# Fitting a nanobody to YgiN

How does a binder grip a surface rich in methionine and glycine? Methionine is greasy and flexible, while glycine offers only backbone. This is the problem posed by a largely helical site on the quinol monooxygenase YgiN from Alphaproteobacteria.

Target: MLILMGHITLAPSDVAEFLADTRDFVANTRKLDGCLFYSIAMDDQASGRVLTVERWKDQDALTAHTQRPEMAEVMGKWMGTIKMDIQKYDASNERDLTN

Starting nanobody: QVQLVETGGGLVQPGGSLRLSCTASGFTREVSMMNWVRQAPGKGLEWLSGIIDYGNIPYYADSVKGRFTISRDNAKNTLYLQMNSLQPDDTAVYFCAKGTGGFRNGEVDVREFDYWGQGTQVTVSS

Backbone model:
């Protein structure tokens, strides 16, 4: 299982448009086979910082996601405007919060 | 520190093909775009194609769509440009460049690229 988490940073004035532009992309991503968790959310408006957290079944699922036409559209518009600081981790031994 | 080294340039006849390579050494943690840019004799810099590290997503200038193909071998940290149907006006120095900026809304500003190779000469002549 893969966990991705970190920040997307952009000009504060662009954040609302970025979140609006990615709303359907996020909703469609959550429907993908192998997508276990996917969220893009405001972290700090003043610094233009957006939190992202993702969980993927395996690397093949993540790789297929990154090659979607919809990903190319989002990155084509936003790549030069955003700064991504996101790391990927292997995760195991998932258990309930209380155990 | 990132270093970029281009290879594969040379002399080719009109209608011919070449494959350029750009080997990167060093690393950054940021998602970036690796690019091919050319400069013809007496001309400015012309962006041709780029590929985003994340997902290997390719982008092309209209002038080269259908003739040039960008690709990346992540294991070798090597960027390629396959150039087909070359004509004399493709004669230029071809550069590999890398940056986190310079590409937005389909527009490219090559002045924002952070790292540049030395260039490789391509000459198309009979």

All structures and outcomes here are computed predictions, not experimental measurements. Numbering runs sequentially along each chain rather than following an antibody scheme. Every swap is in the nanobody, whose binding loops are CDR1, CDR2 and CDR3. Each mutant is made from the best design so far and compared with it, and only improvements are carried forward.

## Mutant 1

Problem: Would the nanobody bind better or worse after V31->Y and I52->W?

Solution: Far worse, the model predicts. V31 in CDR1 rests against target M84, and I52 in CDR2 against target M75 and M79. With both enlarged, no reliable binding arrangement emerges. The rings may crowd these methionines, though either swap could be responsible.

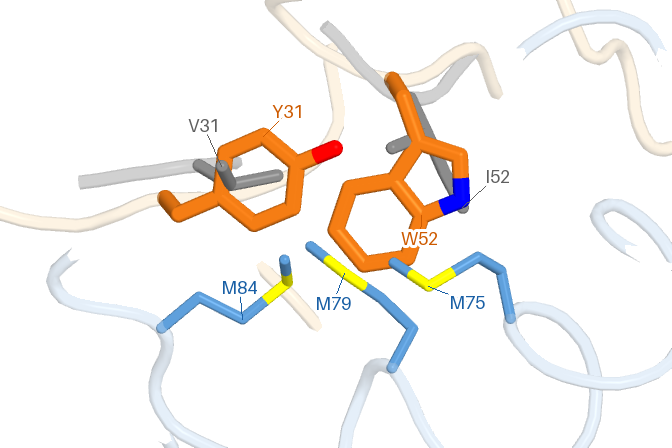
V31->Y and I52->W overlaid on the earlier pose, with old side chains gray, new ones orange, and target M75, M79 and M84 blue. Here and below, any dashes link polar atoms that lie close in one sampled model; the text follows the consensus of the predictions, so the two can differ.

## Mutant 2

Problem: Do S32->Y and Y59->I reduce binding?

Solution: Yes, predicted binding falls. S32 in CDR1 only grazes target M79, but Y59 in CDR2 hydrogen-bonds to the backbone of target A72 and G76. Isoleucine's side chain cannot form such bonds, which may help explain why the mutant has no clear placement.

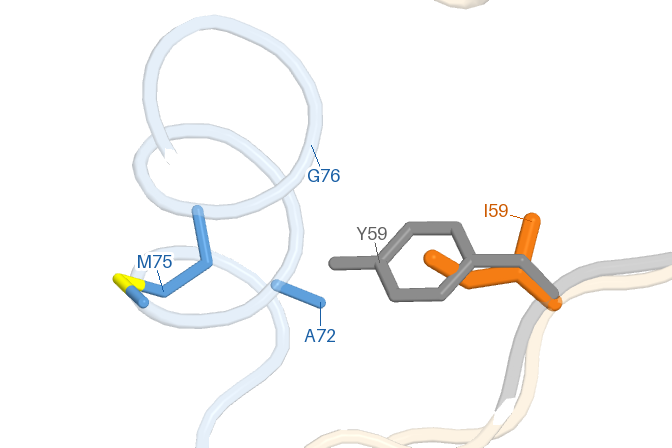
Y59->I beside target A72, M75 and G76.

## Mutant 3

Problem: Would a mutant with G106->K and V110->P outcompete the best design so far?

Solution: Plausibly not; the model has them evenly matched. In CDR3, position 106 still just brushes target G76, and 110 makes no lasting contact. Elsewhere, T100 gains contact with target M79, while Y54 leaves target M71 and R104 loses its hydrogen bond to target G80.

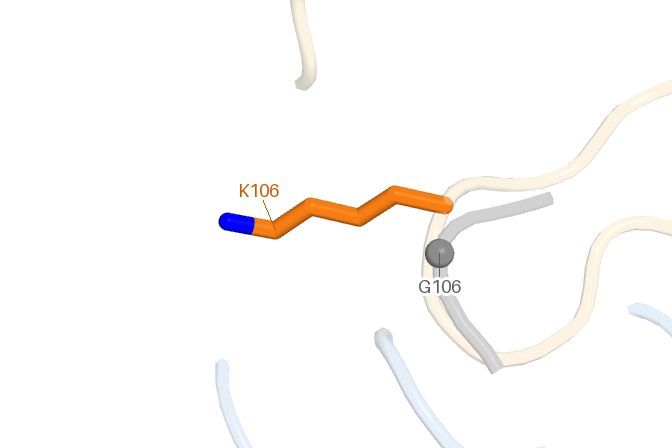
G106->K, with no target residue near enough to draw.

## Mutant 4

Problem: Are I52->F and I57->L an improvement?

Solution: No, predicted binding is on par. Both CDR2 positions keep their partners: target M75 and M79 for 52, and target M71, A72 and M75 for 57. This greasy patch seems to accept some hydrophobic reshaping. Y59 and F103 also reach target M79, and R104 trades its bond to target G80 for a salt bridge with target D14.

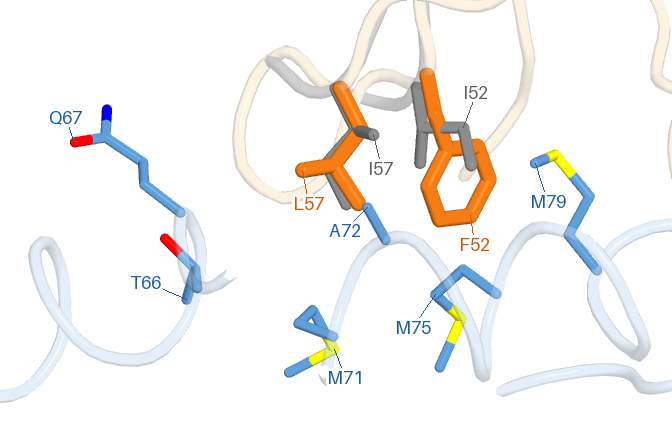
I57->L and I52->F among target M71, A72, M75 and M79.

## Mutant 5

Problem: Are S32->P and N105->G likely to reinforce the interaction?

Solution: No, it is predicted to be severely undermined. N105 in CDR3 bonds backbone to backbone with target G76 and K77, whereas the mutant finds no settled position. Glycine retains those backbone groups but may loosen the loop, and proline may distort CDR1.

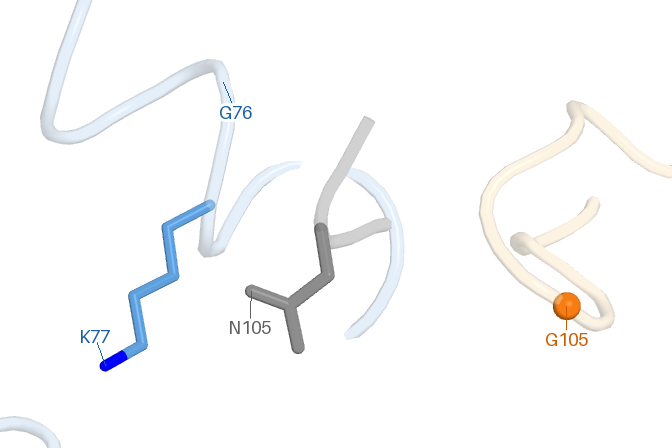
N105->G overlaid on the earlier pose, beside target G76 and K77.

## Mutant 6

Problem: What is the binding outcome of I52->V and Y54->N?

Solution: A large predicted reduction. Y54 in CDR2 lies against target T66 and M71, while I52 covers target M75 and M79. Shrinking both probably removes too much nonpolar surface, although the mutant's own contacts are uncertain.

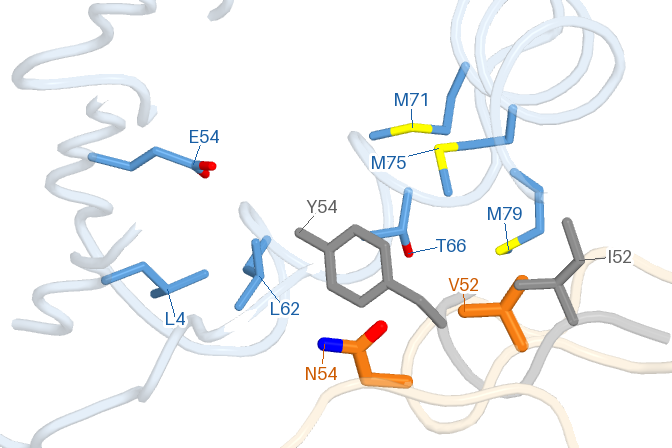
Y54->N and I52->V near target T66, M71, M75 and M79.

## Mutant 7

Problem: Would binding be better or worse after V31->Y and F103->Q?

Solution: Worse, according to the model. F103 in CDR3 covers target G76 and shares a backbone hydrogen bond with target G80. The mutant cannot be placed reliably. Glutamine may cover glycine less well than a flat ring does, or Y31 may crowd target M84.

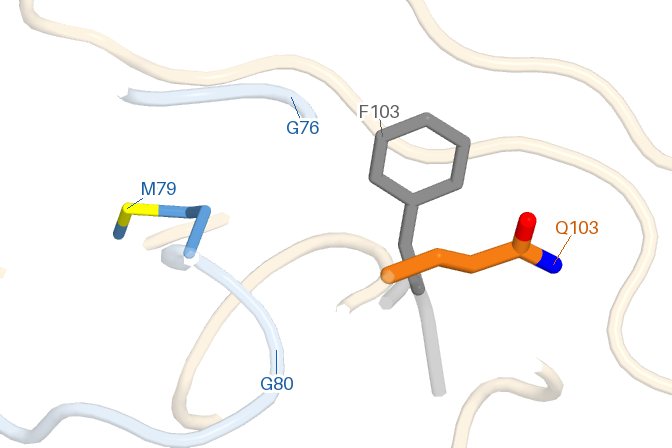
F103->Q beside target G76, M79 and G80.

## Mutant 8

Problem: Do R104->N and N105->W reduce binding?

Solution: Yes, the predicted drop is large. The original pair hydrogen-bonds to the backbone of target G76, K77 and G80, and no convincing complex forms without it. Asparagine may lack arginine's reach, or tryptophan may be too bulky so near the helix.

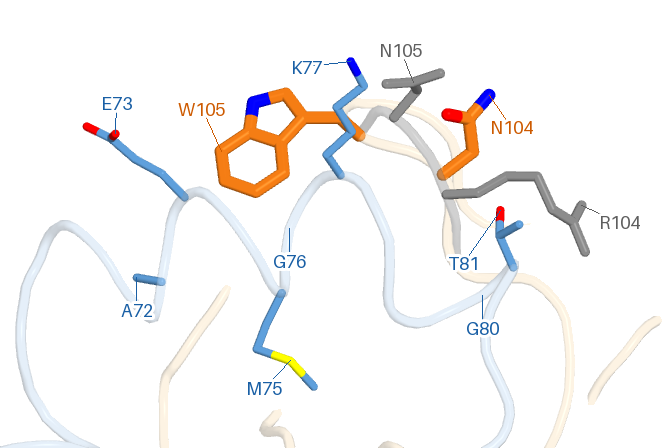
N105->W and R104->N overlaid on the earlier pose, near target G76, K77 and G80.

## Mutant 9

Problem: Would a mutant with E30->S and Y54->G outcompete the best design so far?

Solution: No, it is expected to lose heavily. The swaps remove the CDR1 charge that pairs with target K83 and the ring that meets target T66 and M71. Either loss could account for the poorly defined complex.

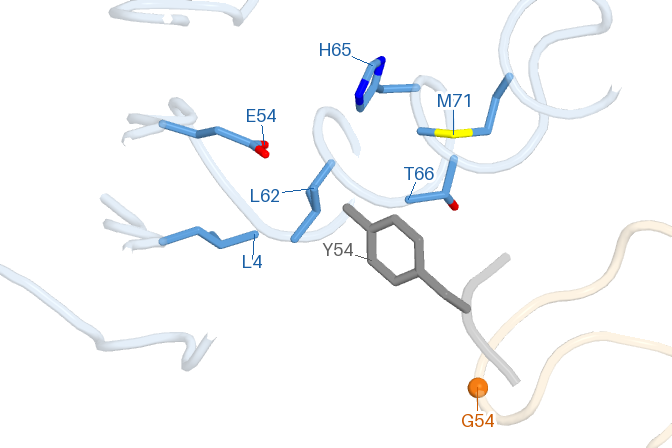
Y54->G overlaid on the earlier pose, near target L62, T66 and M71.

## Mutant 10

Problem: Are I57->V and F103->W an improvement?

Solution: No, they are a predicted step backward. Both stay hydrophobic, yet the mutant's placement is uncertain, suggesting that shape matters too. Valine may fall short of target M71, A72 and M75, or tryptophan may sit awkwardly over target G76.

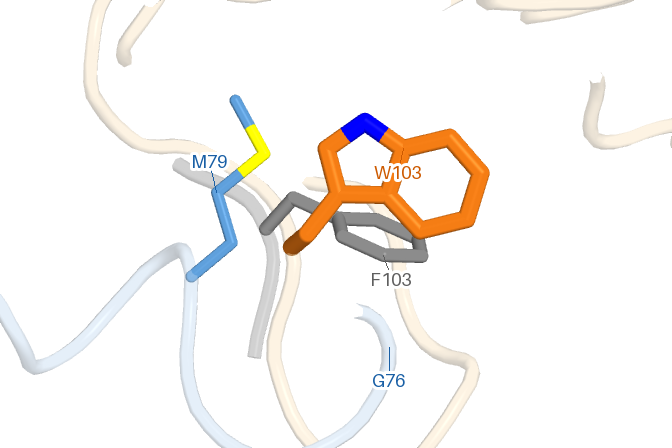
F103->W beside target G76 and M79.

## Mutant 11

Problem: Are Y54->S and G55->T likely to reinforce the interaction?

Solution: No, the model suggests they undermine it. Serine probably cannot replace the ring against target T66 and M71. Threonine adds bulk where G55 skims target T66 and Q67, and might strain the loop. No dependable structure separates these explanations.

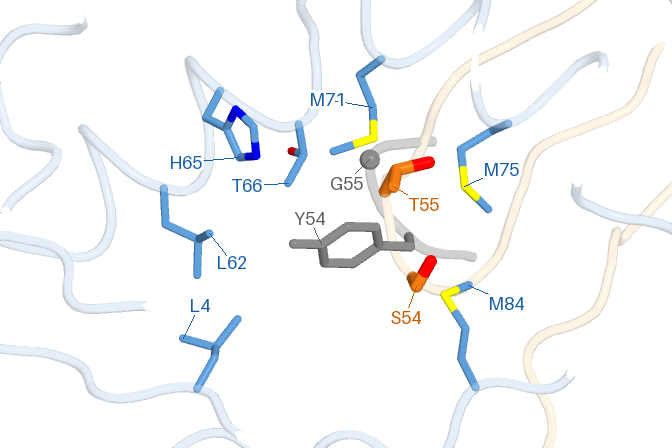
Y54->S and G55->T near target L62, T66 and M71.

## Mutant 12

Problem: What is the binding outcome of Y54->V and R104->S?

Solution: A predicted reduction. Valine is nonpolar but offers target M71 less surface than tyrosine, and serine may not reach target G80 as arginine does. The new contacts are unresolved, so neither swap can be singled out.

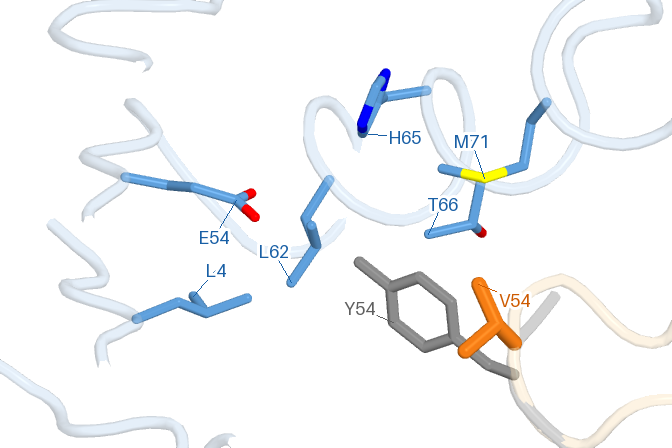
Y54->V near target L62, T66 and M71.

## Mutant 13

Problem: Would binding be better or worse after M33->Y and R104->Q?

Solution: Worse, by prediction. M33 in CDR1 nestles against target M79, and R104 bonds to target G80, but the mutant lacks a clear fit. A rigid ring may adapt less readily than methionine, or glutamine may substitute poorly for the longer arginine.

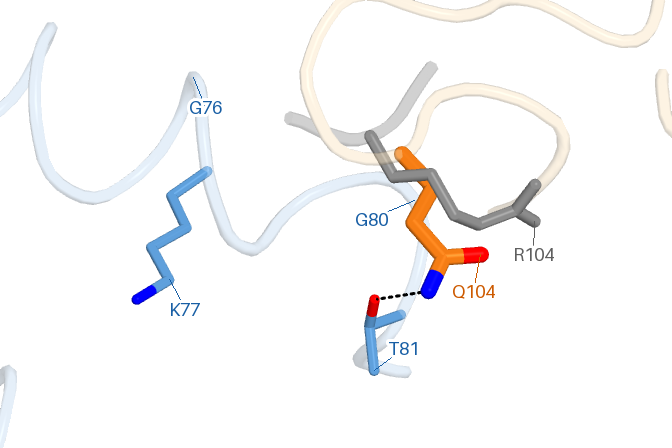
R104->Q beside target G76, K77, G80 and T81.

## Mutant 14

Problem: Do N105->Q and G106->Y reduce binding?

Solution: No, predicted binding holds. The backbone bonds of N105 are now shared: Q105 bonds to and leans on target K77, and Y106 does likewise with target G76. This may offset R104 losing its bond to target G80.

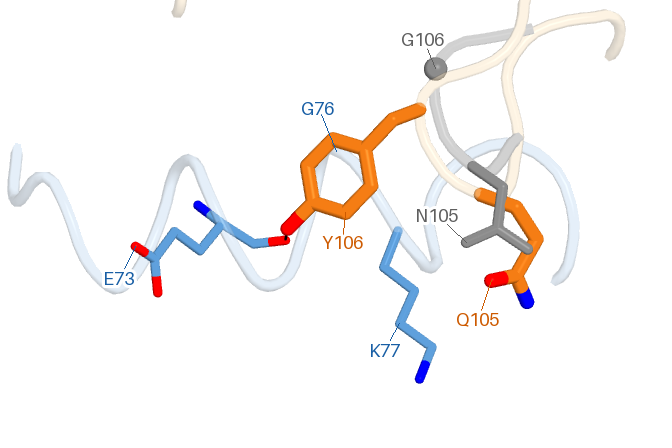
N105->Q and G106->Y beside target E73, G76 and K77.

## Mutant 15

Problem: Would a mutant with D53->S and T100->S outcompete the best design so far?

Solution: Yes, the model suggests it would, and both swaps are kept. In CDR3, T100 only skims target M79 and G80, whereas the smaller S100 settles against that methionine. Position 53 in CDR2 has no stable contact either way, and Y54 loses touch with target M71. A closer fit at 100 may help, but so might an indirect effect of removing aspartate's charge.

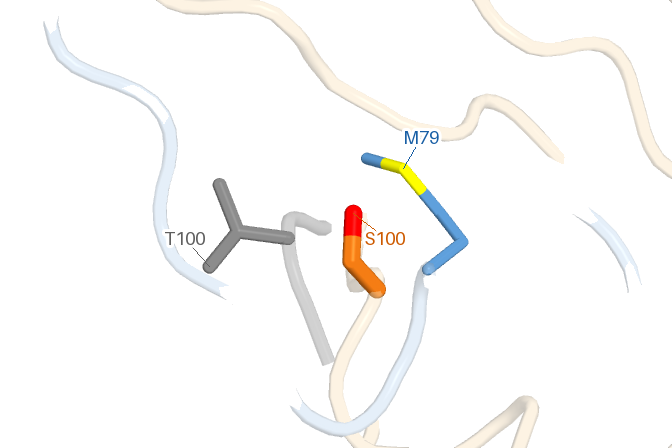
T100->S beside target M79.

## Mutant 16

Problem: Are G101->H and F103->T an improvement?

Solution: No, predicted binding steps backward. H101 meets target G80 more fully than glycine does, but T103 loses both the contact with target G76 and the backbone bond to target G80. G102 takes over that bond, R104 pairs with target D14, and Y54 regains target M71. These gains apparently fail to compensate, as S100 also leaves target M79 and N105 loses its bond to target K77.

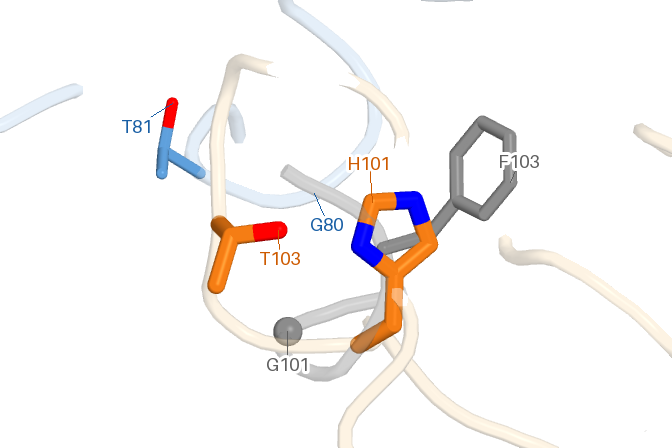
F103->T and G101->H near target G80 and T81, with the old binder overlaid on the new pose.

## Mutant 17

Problem: Are G106->N and V110->I likely to reinforce the interaction?

Solution: Yes, the predicted gain is large, and both swaps are kept. In the best design so far, G106 already bonds backbone to backbone with target G76. N106 preserves this and also presses against that residue. Position 110 still has no consistent target contact, and V31 and S100 lose touch with target M79. The contacts alone do not explain so large a gain.

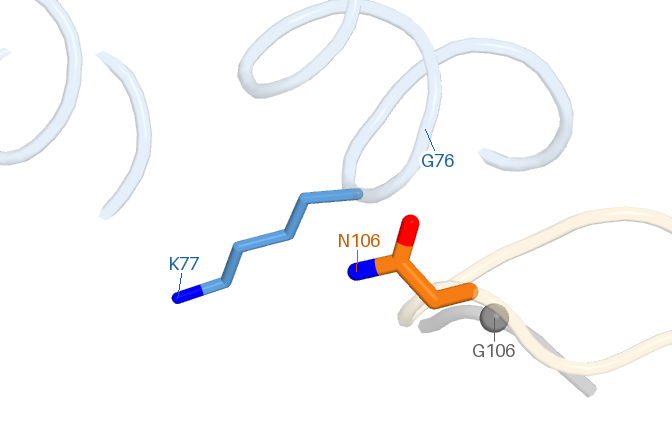
G106->N beside target G76 and K77.

## What does this target want from a binder?

The best design overall carries D53->S, T100->S, G106->N and V110->I. It is predicted to bind far better than the start, with moderate confidence in the modelled interface.

Final nanobody: QVQLVETGGGLVQPGGSLRLSCTASGFTREVSMMNWVRQAPGKGLEWLSGIISYGNIPYYADSVKGRFTISRDNAKNTLYLQMNSLQPDDTAVYFCAKGSGGFRNNEVDIREFDYWGQGTQVTVSS

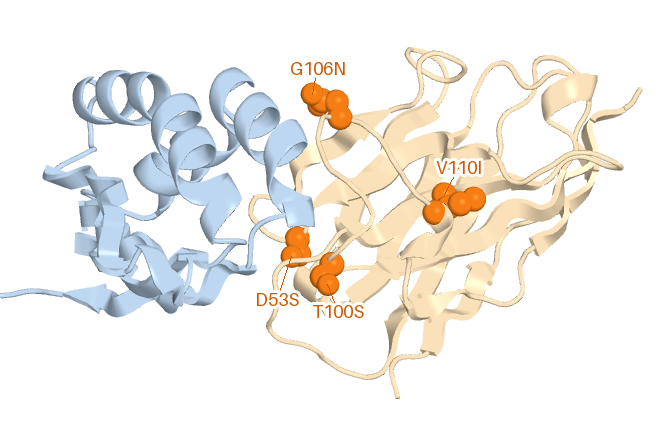
The final complex, with the target pale blue, the binder pale orange and the side chains that differ from the start as orange spheres.

The predictions favor hydrophobic cover for the target's methionines: V31 on target M84, I52 and I57 around target M75, and the Y54 ring on target T66 and M71. Phenylalanine at 52 with leucine at 57 is tolerated.

Along target A72 to G80, they favor hydrogen bonds to the backbone. These come from tyrosine at binder position 59, arginine at 104, and the main chain of 103, 105 and 106. Phenylalanine suits 103, where it covers target G76 and M79, and asparagine or glutamine can serve at 105. The predicted gains come from serines at 53 and 100 together, and from N106 with I110.

The predictions disfavor mutants that shrink Y54, replace Y59, F103 or R104, or place tyrosine at 31, tryptophan at 52, or glycine or tryptophan at 105. Because every swap comes with a partner, each single-position preference remains an inference.